Side-chain changes in a minibinder against the CRISPR-associated protein Csy4

The binder covers a surface of Chromatiaceae Csy4 built from strands, adjoining loops and parts of helices. Arginines are plentiful here, interspersed with aromatic residues and with loops bearing serine and threonine. The binder is a 65-residue protein of four helices. All structures and outcomes reported here are computed from a structural model and, though plausible, have not been measured.

Target sequence: MRPKAFFDVAPEERREKLMRVASRALREMHGIFRETPGQYALALPDHPRVGRGRLRIFAEKSGDLERLAYRLRELPVRFSDIANVPQDYSGPYRRYSRYRIQSRKQERDYKGTLRLRRMREAEAEQMPWFNMRSGSTGQEFRLYVSVADDAEGSLADSCEPDSYGLSVATRPFALPLLD

Starting binder sequence: MDEFTAIRLALFFARVRYILEEDPGNPEGYDKVYDYFERLFDINGYDQDDYLYGADIEELEARLR

A model of the two together, with the target as the first chain:
């Protein structure tokens, strides 16, 4: 997918619930993104500001964003107008990568030192995170996102997002920051 | 790939992940191995978060028998 179009998905104005709503929206998007591999990429345009919950979604075609908005229409979120990425965009790029912290349940056969180390690193860097829930088990977990500013990127590159719309180590990509 | 094979691979990944996470000279290896397993599960129609990240090892073992 080339990031040609985007819109923003934002929680409605109840501050105490903003990140809960953003997390629920991303959980629904995960299910949709699994059905349509590589079609959607996620950015966090408000980072490093906290408490906004705004999700920016890139796609190659505006029709893909229209279908996504329709699927999410029952959520307490607002959708911005669909905008085009300028063809001559020359501004900065950001990489949004999944930062993996081992779940507490997976520590049973391990001393837990890696989980604690990665939690400390995520806290020290103030990494954004979302509450997720497994669809089959109901287990809650945190999805941490590592944000790399001034990443190398180009609109000519094809992005291969994961099922959260995130960059992965074997197929890294960066998105235009825009603002 | 059937579900029994997926569960066995998830348990195998848990052990490989442990080895890679203890190697301070290879900080990228964990993320790359994770990416390969996630892609394998996604291609076969299994949600990575049900098996690789959010799953309870005891629960996975119980599902084998």
């Amino acid at each position: 997918m080339r990031p040609k179009a985007f819109f923003d998905v934002a929680p409605e104005e109840r501050r105490e619930k903003l990140m809960r709503v953003a997390s629920r929206a991303l959980r629904e998007m995960h299910g949709i993104f699994r059905e349509t591999p590589g079609q959607y990429a996620l950015a966090l345009p408000d980072h490093p500001r906290v408490g906004r919950g705004r999700l920016r979604i890139f796609a190659e075609k505006s029709g893909d964003l229209e279908r996504l908005a329709y699927r999410l229409r029952e959520l307490p979120v607002r959708f911005s107008d669909i905008a085009n990425v300028p063809q001559d965009y020359s501004g900065p790029y950001r990489r949004y990568s999944r930062y993996r912290i081992q779940s507490r349940k997976q520590e049973r056969d391990y001393k837990g030192t890696l989980r604690l180390r990665r939690m400390r690193e995520a806290e020290a860097e103030q990494m954004p995170w979302f509450n997720m829930r497994s669809g089959s088990t109901g287990q809650e977990f945190r999805l941490y996102v590592s944000v790399a500013d001034d990443a190398e990127g180009s609109l000519a590159d094809s992005c291969e997002p994961d099922s959260y719309g995130l960059s992965v180590a074997t197929r890294p990509f960066a998105l235009p920051l825009l603002d | 790939m059937d579900e029994f094979t997926a569960i066995r691979l998830a348990l195998f990944f848990a052990r490989v992940r442990y080895i890679l996470e203890e190697d301070p000279g290879n900080p990228e290896g964990y993320d790359k191995v994770y990416d390969y397993f996630e892609r394998l599960f996604d291609i076969n129609g299994y949600d990575q978060d049900d098996y690789l990240y959010g799953a309870d090892i005891e629960e996975l073992e119980a599902r084998l028998r």

Each step makes one change in the binder and is compared with the reference, the best design up to that point. Residues numbered above 65 always belong to the target.

1. K32→R, in helix 2, is predicted to be neutral. Arginine rests against target T170 just as lysine does, which suggests that either long, basic side chain serves. Elsewhere, binder Y53 trades hydrogen bonds to the target backbone for one to R100. The starting design remains the reference.

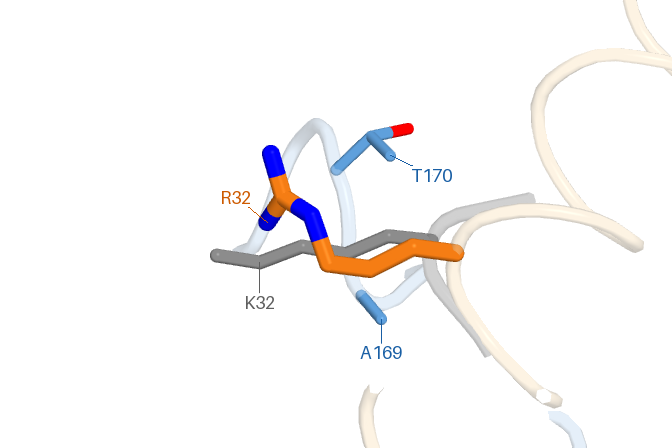
The K32→R change beside target A169 and T170, with the old side chain in gray, the new one in orange and target residues in blue. Each close-up shows one of several predicted models, with close polar atoms joined by dashes; the text follows the consensus of the predictions, so the two can differ.

2. In helix 3, D50→A is computed to be unfavorable. The aspartate hydrogen bonds to target S134 and S136, which a methyl group cannot do, and the alanine variant cannot be placed on the target with confidence. These polar contacts probably help to locate the helix, and D50 stays.

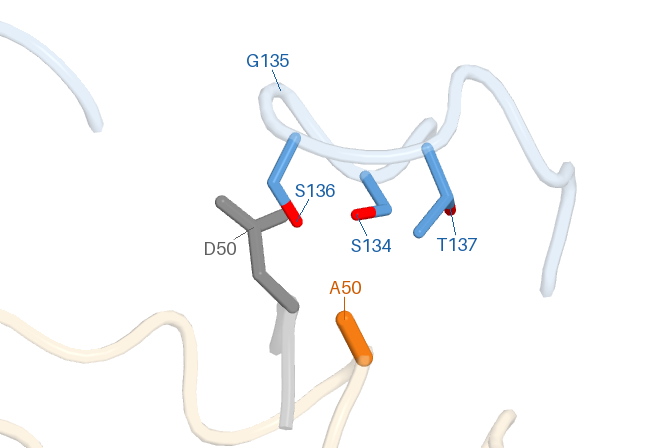
The D50→A change with target S134, G135, S136 and T137.

3. Y53→W, also in helix 3, is superior by the score. Tyrosine lies against target I101 and F141 and hydrogen bonds to the backbone of I101 and R142. Tryptophan gives up those bonds but spreads across R98, R100, Q102 and F141, while binder Y34 gains a hydrogen bond to Q102. The broad indole plausibly suits a site lined by arginines and a phenyl ring, enough to offset a lost salt bridge between binder D49 and R98. This design becomes the reference.

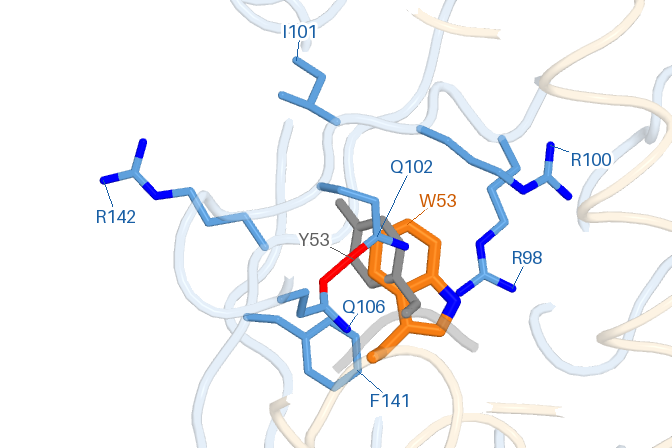
The Y53→W change among target R98, R100, I101, Q102, F141 and R142.

4. At the neighboring position, L52→E is predicted to be strongly deleterious. The leucine backbone hydrogen bonds to target Q102 and Q106, whereas glutamate only grazes this region, and binder Y34 loses its hold on Q102. Since the original bonds come from the main chain, the leucine side chain may act by maintaining the local shape. The change is discarded.

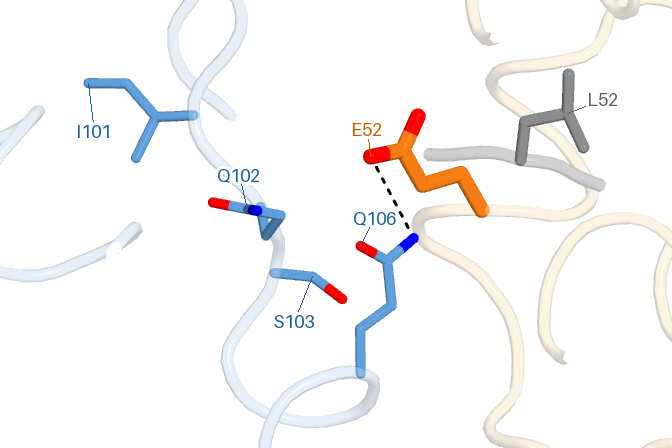
The L52→E change near target I101, Q102, S103 and Q106.

5. The design carrying L20→R, in helix 1, is inferior by the score and is set aside. Leucine makes only glancing contact with target L114, and arginine finds no lasting partner. The contacts explain little here, although added positive charge may be unwelcome near so basic a surface.

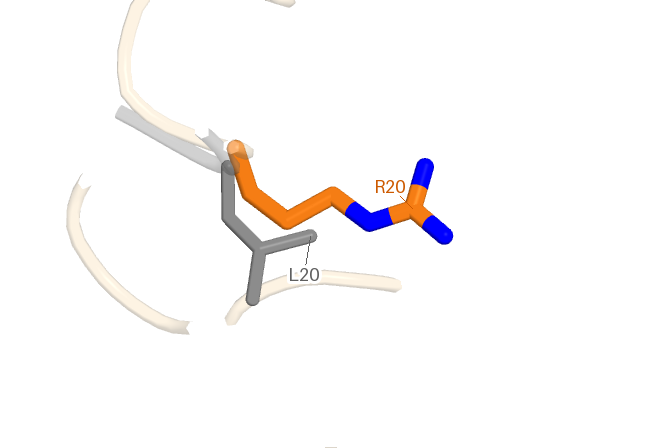
The L20→R change, with no target residue near enough to be drawn.

6. For D35→N, in helix 2, the computed effect is highly unfavorable. Aspartate forms a salt bridge with target R100, sits against V168 and T170, and hydrogen bonds to the backbone of A169 and T170. With asparagine, no reliable binding arrangement emerges. The two side chains are nearly the same size, so the likely cause is the loss of the charge and of one acceptor oxygen. D35 is retained.

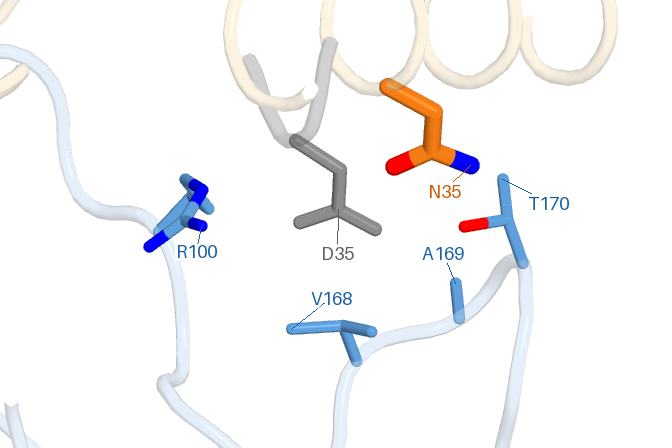
The D35→N change with target R100, V168, A169 and T170.

7. W53→S, in helix 3, is predicted to be deleterious. Serine hydrogen bonds to target R98 and keeps the backbone bond to Q106, but the packing against R98, R100, Q102 and F141 disappears. A small polar group apparently cannot replace the surface that the indole covers, and the reference stands.

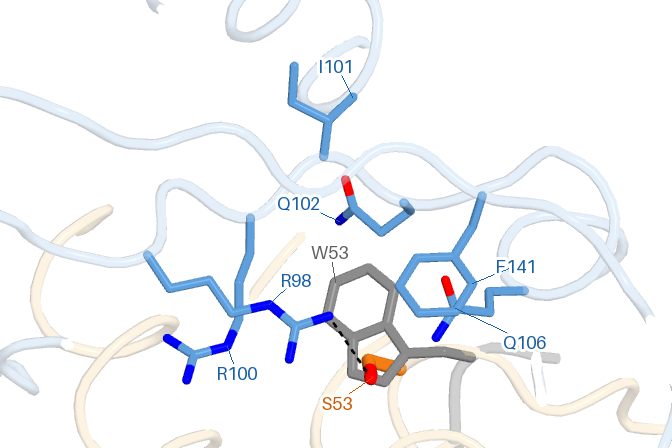
The W53→S change among target R98, R100, Q102, Q106 and F141.

8. In helix 1, Y18→F is computed to be favorable. In the current reference the tyrosine has no persistent target contact, whereas phenylalanine settles against target Y110. Removing the hydroxyl may make the ring easier to bury beside another aromatic group. Farther away, binder W53 adds contact with I101, and the backbone of binder A55 bonds to Q106. The change is carried forward alongside W53.

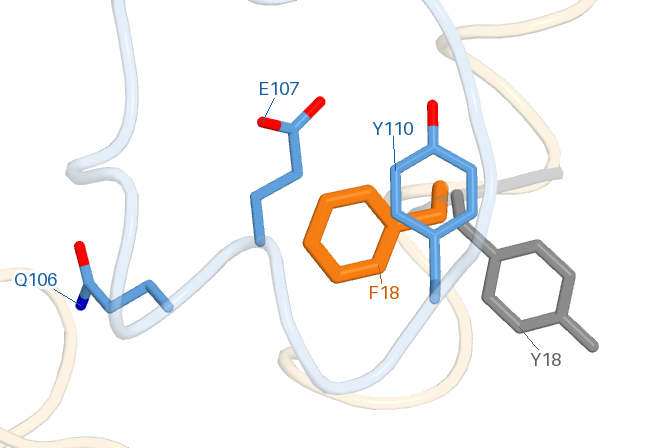
The Y18→F change beside target Q106, E107 and Y110.

9. W53→E gives a design that is inferior by the score. Glutamate forms a salt bridge with target R98 and still touches F141, but no longer covers R100, I101 or Q102. Binder D31 also loses its salt bridge to R100. Even among arginines, this position seems to need broad packing more than a complementary charge, and tryptophan is kept.

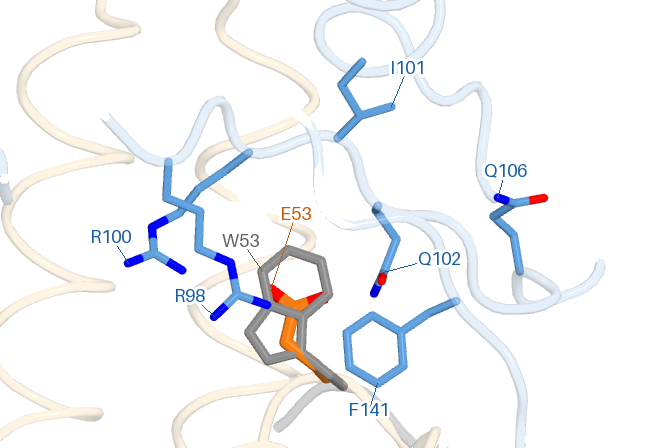
The W53→E change among target R98, R100, I101, Q102 and F141.

10. In helix 4, E58→V is predicted to be markedly deleterious. Glutamate pairs with target R108, while the short, uncharged valine makes no stable contact. Contacts also shift at a distance, with binder L52 losing its backbone bond to Q106. The missing salt bridge may be responsible, perhaps together with the poor fit of a β-branched residue in a helix. The reference is unchanged.

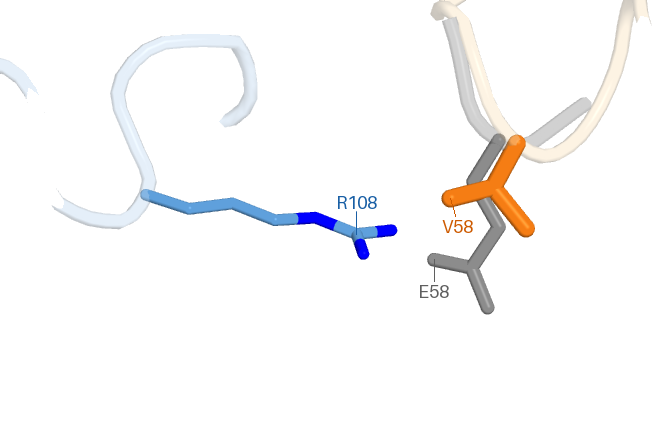
The E58→V change with target R108.

11. D35→E, in helix 2, is about level with the reference by the score and is not adopted. The longer side chain preserves the salt bridge to target R100 and the hydrogen bond to the A169 backbone, though not the bond to T170. Read with step 6, this suggests that the carboxylate matters more than its exact reach.

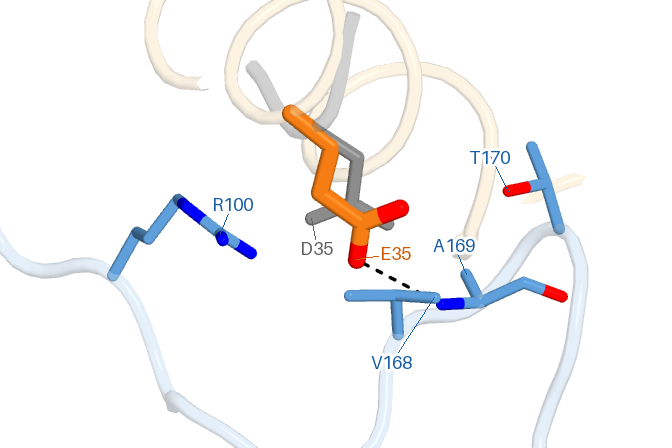
The D35→E change with target R100, V168, A169 and T170.

12. P27→E, near the start of helix 2, is predicted to be beneficial. Proline scarcely reaches target R118, whereas glutamate lies along L114 and R118 and forms salt bridges with both R117 and R118. Nearby, binder E21 gains main-chain hydrogen bonds with T113 and L114. The acid appears to complement this basic target helix and may steady the adjacent contacts. E27 joins F18 and W53 in the reference.

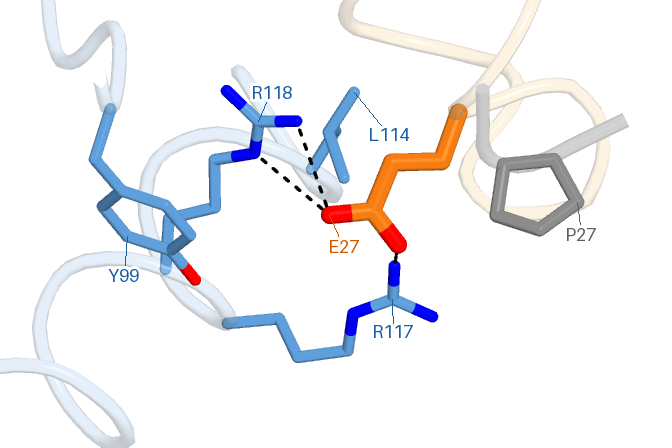
The P27→E change with target Y99, L114, R117 and R118.

13. In helix 1, E22→H is computed to make little difference. Glutamate contacts target Y110 and K111 and hydrogen bonds to the backbone of K111 and G112, while histidine merely leans on G112. Those bonds therefore seem to add little on balance, perhaps because water can satisfy the same groups. The reference keeps E22.

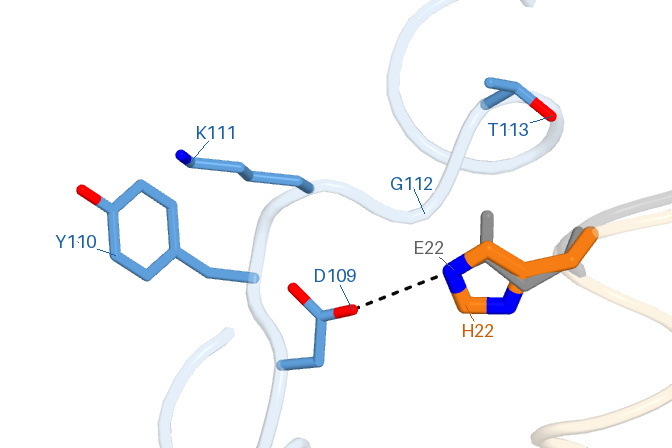
The E22→H change beside target residues D109 to T113.

14. W53→Y, which restores the starting residue, is far inferior by the score. Tyrosine contacts target R98 and F141 and hydrogen bonds to R100, but lacks the indole's packing on I101 and Q102. Binder L52 also loses its backbone bond to Q102. The result agrees in direction with step 3 and again points to the value of the larger ring, so W53 remains.

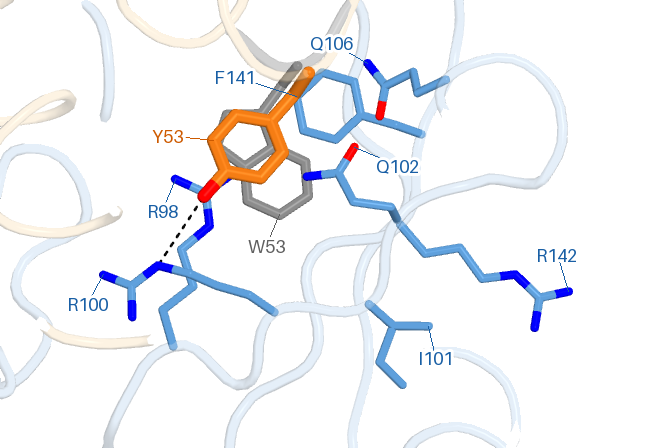
The W53→Y change among target R98, R100, I101, Q102 and F141.

15. G25→D, in the loop between helices 1 and 2, is predicted to be neutral. Neither residue engages the target consistently. Extra negative charge seems to bring no advantage where it has no partner, and the change is not kept.

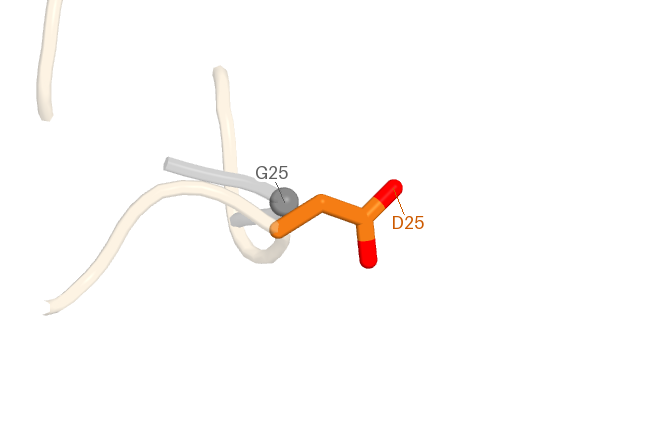
The G25→D change, with no target residue near enough to be drawn.

16. With R63→Q, in helix 4, the design is roughly equivalent by the score. Arginine only brushes target S136 and glutamine has no regular contact, as would be expected of a tolerant position at the edge of the interface. The reference is retained.

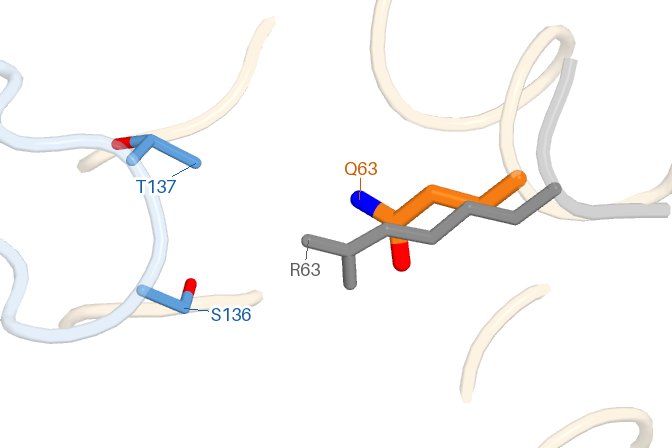
The R63→Q change near target S136 and T137.

The best design overall is that of step 12, which combines Y18→F, P27→E and Y53→W. It is far superior to the starting design by the score, and its interface is predicted with confidence.

Final binder sequence: MDEFTAIRLALFFARVRFILEEDPGNEEGYDKVYDYFERLFDINGYDQDDYLWGADIEELEARLR

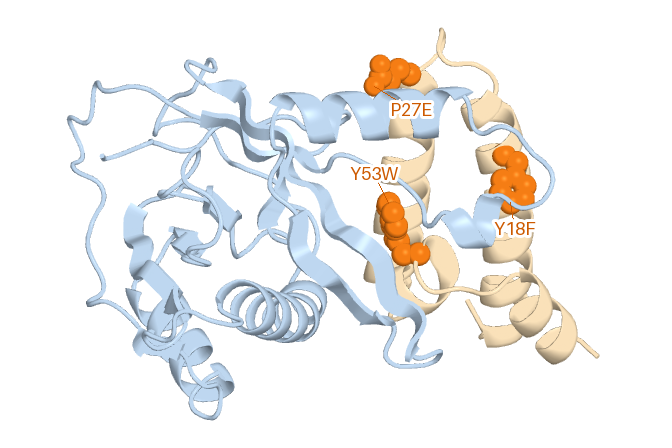
The whole final complex, with the target in pale blue, the binder in pale orange and the side chains that differ from the start as orange spheres.

Taken together, the predictions favor a binder that combines aromatic packing with well-placed acids. Binder position 53 does best with tryptophan, spanning target R98, R100, I101, Q102 and F141, and position 18 prefers phenylalanine to tyrosine against target Y110. Carboxylates are favored at position 35, where either aspartate or glutamate meets target R100, and at position 27, where glutamate pairs with target R117 and R118. Binder D50 is worth keeping for its hydrogen bonds to the target's serines. So are binder L52 and E58, although in the final model L52 bonds through its backbone and E58 shows no steady contact.

The predictions disfavor a smaller residue at position 53, uncharged replacements for the acids at 35, 50 and 58, and the charged residues tried in place of the leucines at 20 and 52. Positions 22, 25, 32 and 63 each tolerate the one change tried. On this arginine-rich surface, added negative charge is expected to help where it reaches a specific partner without displacing a large nonpolar side chain.